Interviewer: The target is a Schlafen AlbA-2 domain-containing protein from Bacteroidota.

Target sequence: MKLTEQDIKSIAQSGEGYNAEFKISVPSKVRELAGEVCAFANAAGGVVLLGVDDNNEIKGIEISSSKRSAIQNALTGLNPHLYCPFYFVEVGGKQVGVIDVPSGLQKPYTVSGAIYIRQGANSQKITSVGQMRDFFQQSGRIYFDEGSCNEFSIENDFDIGFF

Starting binder: SDRRRRRRRRRRNRLFRRLRRALIRAERFENNPTASDAELHERLMEQLVEAFADLKYFLQRYGDGSDDYRRLQRIFNSVASSSQ

Here is the predicted structure of the unmutated complex.
């Protein structure tokens, strides 16, 4: 369900944290948003609010149709696919952009060949073998236990060789 | 059904080998004291992440649970052991 005006006011009042990221404007490199979304998907989920400043004030944002399309395209780069609603909500006569990110069920998620993780209120890219090893050791059992038993009957019901 | 099971087993083994090779290549680059090519390092890490993700997605659908997890542990731990 979409966030309401009151939900957005409440989130802004609470401030940024593990589950919330505020941006006053769209980053010039739109793929930075995809990294934030990837980090939330690999963690407990979260929300990105566009049009909220670093003082937690709702300032509103105007985003062109071409920039909206660029954001949507960047979000489709998540692999495996994860539906992350992107929409706008009017708050006190101002438009706030919302990217709502569920906790992914098929962790790890990647975007542009990278894994992003949530560290406190920040999103970080894994850039070294040591970081990759640490990520596996901290999260590997949970990821494999959650997904290991789910073999669909598709292969038992179909003999198509490509699934 | 036996043909399908053999294909999955071969694919599983290929994905594990791919991960191991990508990990070894990236770690060798990082341990090379003359390594200075940041673009190559980034590409090696992208290949490692992709190999891990592809194997994980396969194992989520077709994996045998604890045996596959232990095999992953050996891969990640054996590279750390050999570097010490």
């Amino acid at each position: 369900m979409k966030l309401t005006e009151q939900d957005i006011k409440s989130i802004a009042q609470s401030g940024e944290g593990y589950n919330a990221e505020f941006k006053i404007s769209v980053p010039s490199k739109v793929r930075e948003l995809a990294g934030e979304v990837c980090a939330f998907a690999n963690a407990a989920g979260g929300v990105v609010l566009l049009g909220v400043d670093d003082n937690n004030e709702i300032k509103g944002i105007e985003i062109s149709s071409s920039k909206r399309s660029a954001i949507q395209n960047a979000l489709t780069g998540l692999n495996p696919h994860l539906y992350c609603p992107f929409y706008f909500v009017e708050v006190g006569g101002k438009q706030v952009g919302v990217i709502d990110v569920p906790s992914g069920l098929q962790k790890p998620y990647t975007v542009s060949g990278a894994i992003y993780i949530r560290q406190g209120a920040n999103s970080q890219k894994i850039t070294s073998v040591g970081q990759m090893r640490d990520f596996f050791q901290q999260s590997g059992r949970i990821y494999f236990d959650e997904g290991s038993c789910n073999e669909f009957s598709i292969e038992n019901d179909f003999d198509i060789g490509f699934f | 059904s036996d043909r399908r099971r053999r294909r999955r087993r071969r694919r599983r083994n290929r994905l594990f080998r791919r991960l191991r090779r990508a990990l070894i290549r990236a770690e060798r680059f990082e341990n090379n004291p003359t390594a200075s090519d940041a673009e190559l390092h980034e590409r090696l890490m992208e290949q490692l992440v992709e190999a891990f993700a592809d194997l994980k997605y396969f194992l989520q659908r077709y994996g045998d649970g604890s045996d596959d997890y232990r095999r992953l542990q050996r891969i990640f731990n054996s590279v750390a052991s050999s570097s010490q």

Every structure and binding effect discussed here is computed, not measured.

The first mutant has R to S at position 8, E to N at 27, H to S at 41 and F to W at 76. What happens?

Designer: Originally, binder E27 salt-bridges target R133 and touches V129, F76 lies against target R133 and F136, H41 grazes target T127, and R8 has no steady partner. Computed binding goes down. W76 adds target M132, but N27 loses the salt bridge, which may contribute.

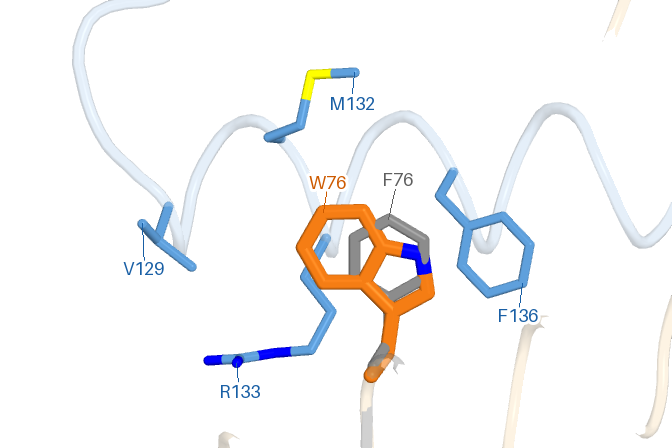
F to W at position 76, old side chain gray and new orange, with target V129, M132, R133 and F136 in blue. Dashes in these pictures mark polar contacts in a single prediction; a bond that most other predictions lack is treated as absent in the text.

Interviewer: What about E to D at position 30, V to Y at 49, F to N at 52 and A to L at 53?

Designer: Binder E30 hydrogen-bonds to target V129, V49 covers target T110 and G113 to I115, F52 meets target P108, M132 and F136, and A53 brushes target T110. This is a far poorer predicted binder, with no reliable placement. Removing a ring from that hydrophobic patch is one plausible cause.

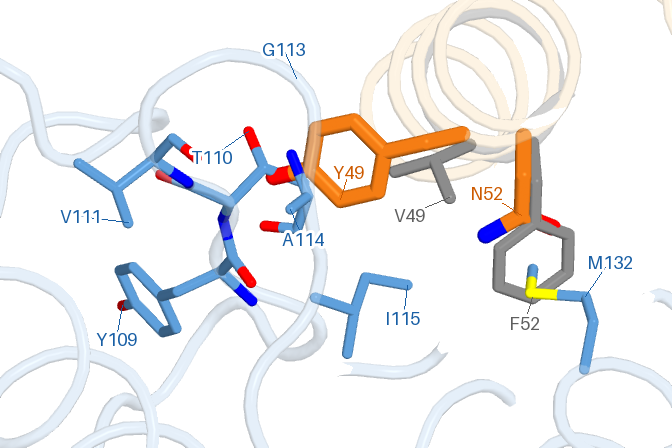
V to Y at position 49 and F to N at 52, with target T110, I115 and M132.

Interviewer: And E to R at position 46 with Y to R at 62?

Designer: Binder E46 touches target G113, while Y62 has no lasting contact. Computed binding goes up, making this the running best. R46 keeps that contact, and R62 just reaches target E151 and E155. Added positive charge may suit those acids, though neither edit is isolated.

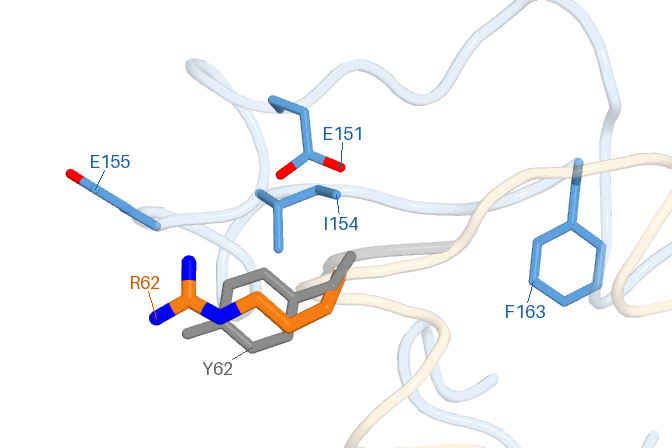
Y to R at position 62, with target E151 and E155.

Interviewer: How do M to Y at position 45 and F to E at 52 fare?

Designer: Binder M45 rests along target T127 to V129, and F52 occupies the hydrophobic patch. The mutant is far inferior by the score. No trustworthy complex emerges. Burying a charge at 52 is probably costly, although the bulkier Y45 could also interfere.

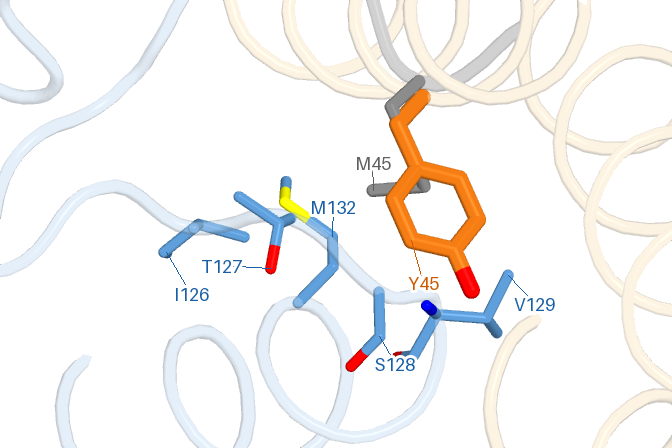
M to Y at position 45, with target T127, S128 and V129.

Interviewer: What does F to Y at position 76 do alone?

Designer: Binder F76, in helix 3, contacts target M132, R133 and F136. The mutant is expected to be a weaker binder. Y76 trades target M132 for Q137, and binder Y69 and Q73 lose target F136. The hydroxyl seems to displace the ring.

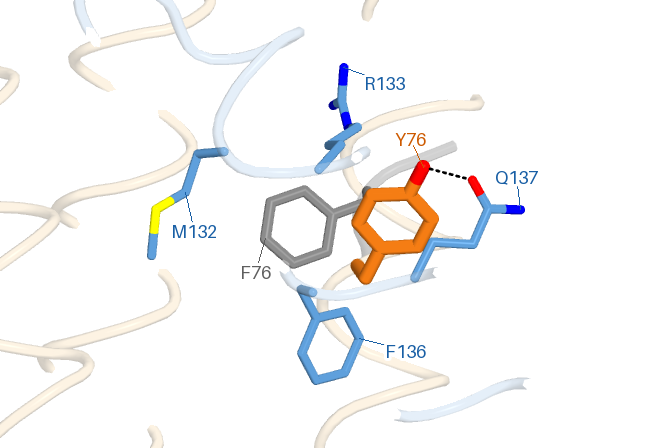
F to Y at position 76, with target M132, R133, F136 and Q137.

Interviewer: And Q to F at position 60?

Designer: Binder Q60 skims target L105, Q106 and C149. Computed binding is about level, so glutamine stays. The ring settles against target Q106 and N150 without evident benefit.

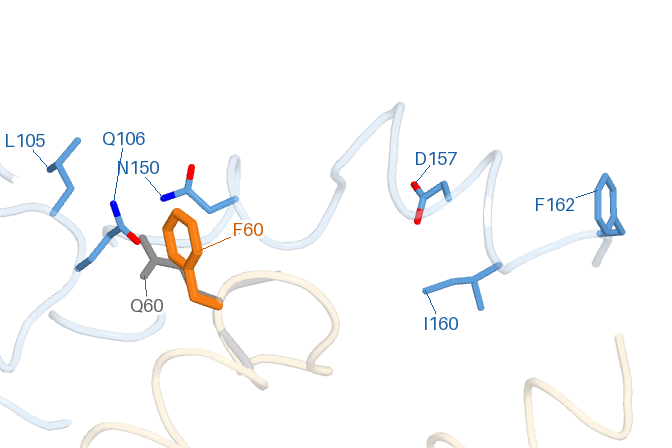
Q to F at position 60, with target L105, Q106 and N150.

Interviewer: Take R to L at position 46, A to E at 53, K to I at 56 and S to G at 78.

Designer: Binder K56 hydrogen-bonds to target K107 and touches P108, Y143 and F144. R46 meets target G113, while A53 and S78 graze target P108 and R133, respectively. Predicted binding hardly moves, and nothing is kept. E53 gains a hydrogen bond to target T110 while I56 loses one, so the effects may cancel.

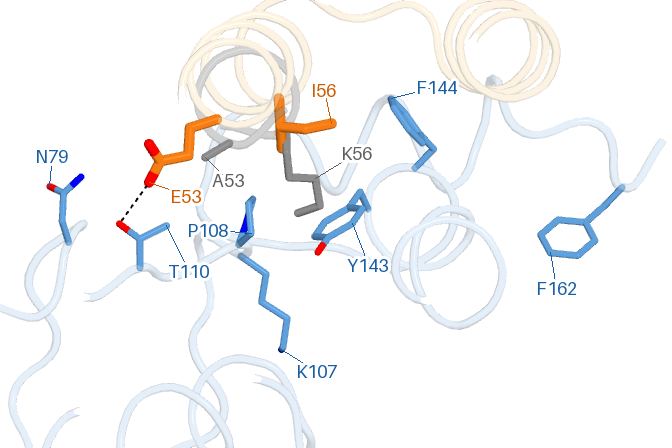
K to I at position 56 and A to E at 53, with target K107, P108, T110 and Y143.

Interviewer: What follows from Q to P at position 60, R to N at 62, F to P at 76 and N to Q at 77?

Designer: Binder Q60 and R62 make their glancing contacts, F76 sits on target M132, R133 and F136, and N77 hydrogen-bonds to target Q137. Computed binding drops steeply. The binder docks differently, with P60 on target F162 and the other edited residues disengaged. The prolines probably disrupt their helices.

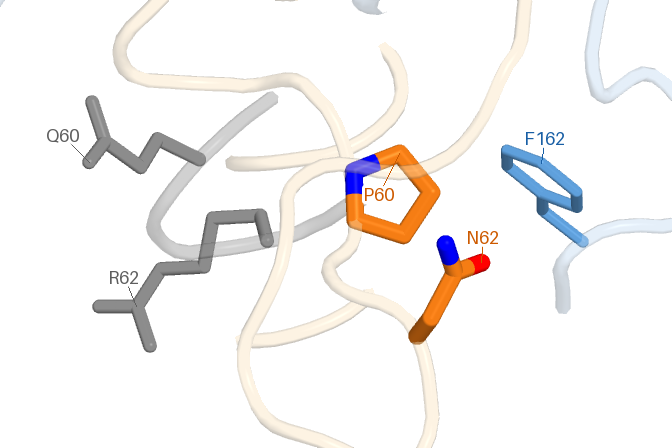
Q to P at position 60 and R to N at 62, with target F162.

Interviewer: How about L to F at position 48?

Designer: Binder L48 leans on target M132. The mutant is comparable by the score, and leucine remains. F48 also reaches target V129, suggesting room for a ring but no need for one.

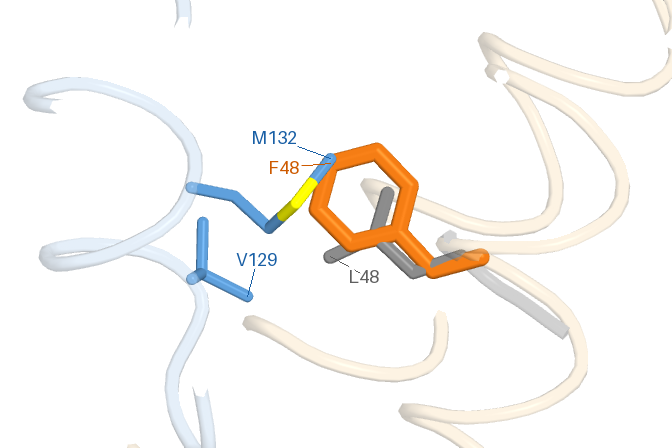
L to F at position 48, with target V129 and M132.

Interviewer: And Y to H at position 57?

Designer: Binder Y57 touches target P80 and hydrogen-bonds to the backbone of N79 and P108. The mutant is a better predicted binder and becomes the running best. H57 keeps target P80 and P108 but bonds to Q106 instead of N79. The smaller ring may fit these loops more comfortably.

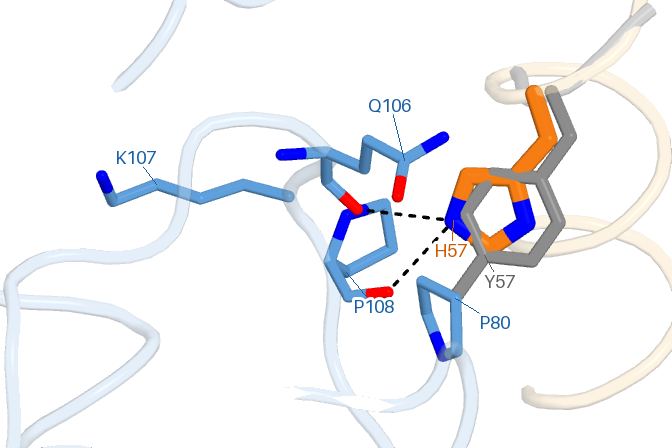
Y to H at position 57, with target P80, Q106 and P108.

Interviewer: Consider A to E at position 26, R to Y at 46, S to D at 66 and N to L at 77.

Designer: Binder R46 meets target G113. The others touch lightly: A26 at target V129, S66 at target F152, E155 and N156, and N77 at target Q137. A much weaker binder is expected. Y46 adds target S112, and E26 and L77 press closer, but binder H41 loses a hydrogen bond to target T127. Placing D66 near target E155 might also cause repulsion.

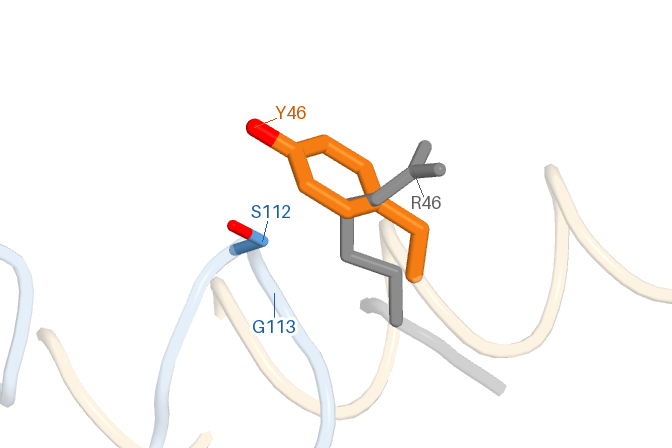
R to Y at position 46, with target S112 and G113.

Interviewer: What of L to Y at position 23, A to R at 26, R to M at 46 and E to M at 50?

Designer: Binder L23 and, faintly, A26 touch target V129, while R46 and E50 meet target G113. Computed binding goes down sharply. The binder adopts another orientation, with Y23 on target F152, I154 and F158, M46 on target K125 and T127, and M50 around target G113. Larger residues may not fit beside target V129.

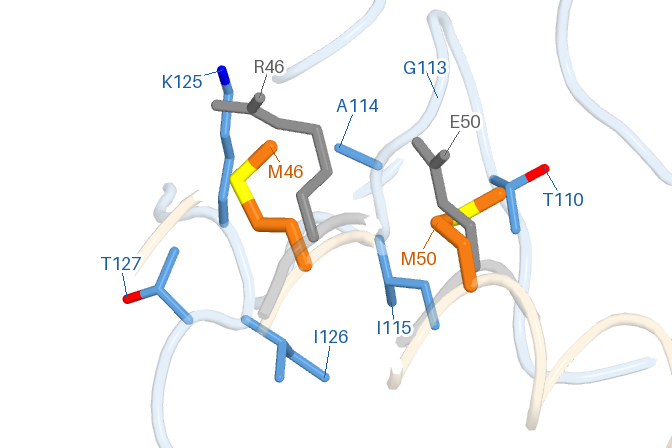
E to M at position 50 and R to M at 46, with target T110, G113, K125 and T127.

Interviewer: And H to Y at position 41 with E to N at 42?

Designer: Binder H41 bonds to the backbone of target T127, and E42 salt-bridges target K125. The pair gives a poorer predicted binder. Y41 preserves the hydrogen bond, but N42 loses the bridge, a likely though unproven cause.

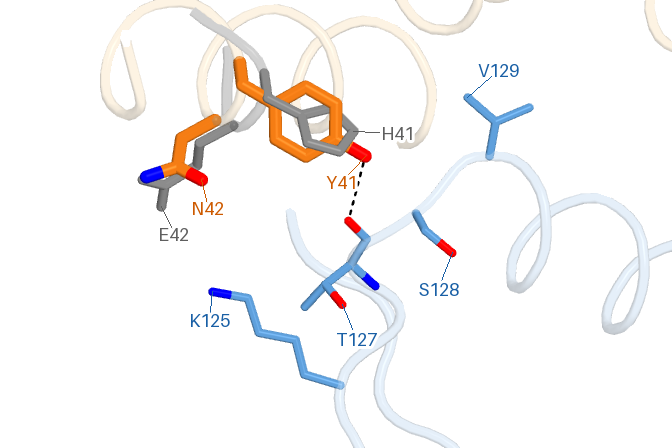
H to Y at position 41 and E to N at 42, with target K125 and T127.

Interviewer: What happens with L to E at position 48, A to G at 53, Y to D at 69 and L to V at 72?

Designer: Binder L48 covers target M132, and A53 brushes target P108 and T110. Y69 and L72 share target F136, with Y69 extending to target G140, F144 and E155. By the score, this mutant is greatly inferior. It has no dependable docking, plausibly because acids replace side chains that cover hydrophobic surface.

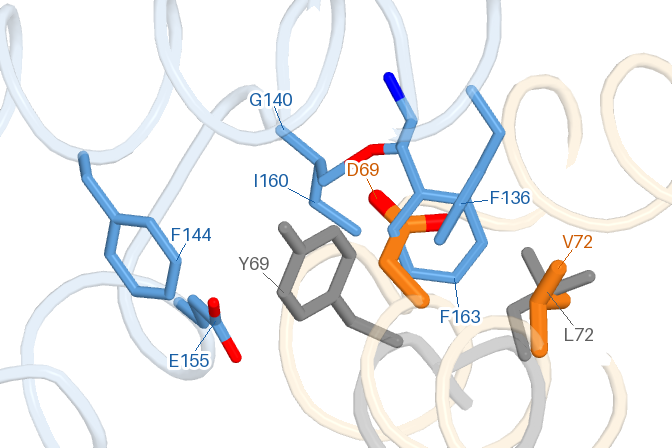
Y to D at position 69 and L to V at 72, with target F136, G140 and F144.

Interviewer: How about V to T at position 49, F to Y at 52, G to T at 65 and A to M at 80?

Designer: Binder V49 spans target G113 to I115, and F52 contacts target P108, M132, F135 and F136. G65 and A80 have no stable partners. The mutant is expected to be a stronger binder and is now the running best. Y52 retains the ring's contacts, T49 keeps target A114 and I115, T65 grazes target Y143, and M80 reaches target V129 and R133. That added packing may outweigh losing the salt bridge from binder E27, but no edit can take sole credit.

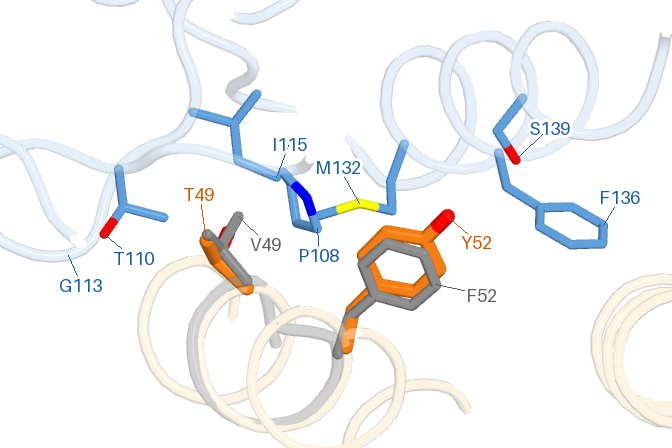
F to Y at position 52 and V to T at 49, with target P108, I115, M132 and F136.

Interviewer: And T to K at position 65?

Designer: Binder T65, in a loop, only skims target Y143. Computed binding is essentially unchanged, so threonine stays. K65 touches just as lightly, suggesting a peripheral position.

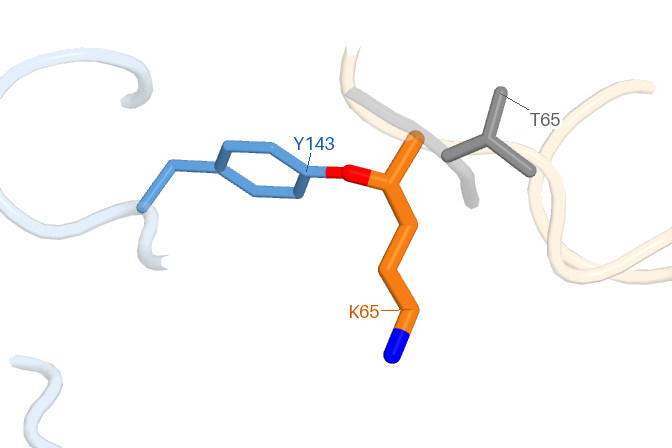
T to K at position 65, with target Y143.

Interviewer: Which design is best overall?

Designer: The one carrying R46, T49, Y52, H57, R62, T65 and M80. It is a far better predicted binder than the start, with a confidently modelled interface.

Final binder: SDRRRRRRRRRRNRLFRRLRRALIRAERFENNPTASDAELHERLMRQLTEAYADLKHFLQRRGDTSDDYRRLQRIFNSVMSSSQ

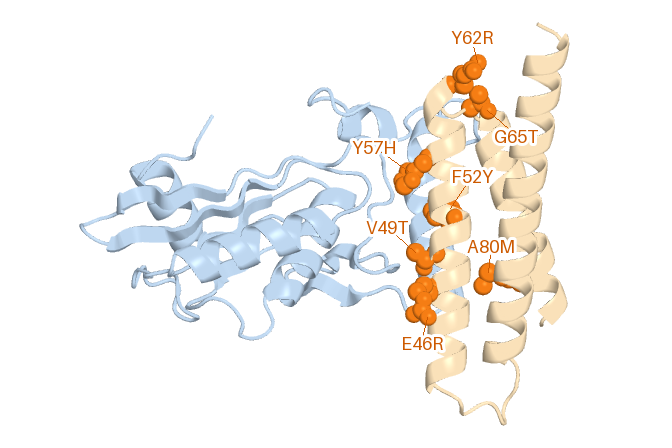
The final complex, target pale blue and binder pale orange, with side chains that differ from the start as orange spheres.

Interviewer: What does this target want from a binder?

Designer: The predictions favor hydrophobic cover over the target helix bearing V129, M132 and F136. On the binder, that means an aromatic ring at 52, phenylalanine rather than tyrosine at 76, and leucine or phenylalanine at 48, supported by M45, Y69, L72 and M80. Around that core, they favor histidine at 57 to bond with the target's loop backbone and, less certainly, a compact residue at 49, an acid at 42 facing target K125, and arginines at 46 and 62.

They disfavor mutants that put acids at binder positions 48, 52 or 69, prolines in the contacting helices, or larger charged residues at 26, though these warnings all come from combined edits. Extra contact alone, as with rings at 48 or 60, does not ensure stronger predicted binding.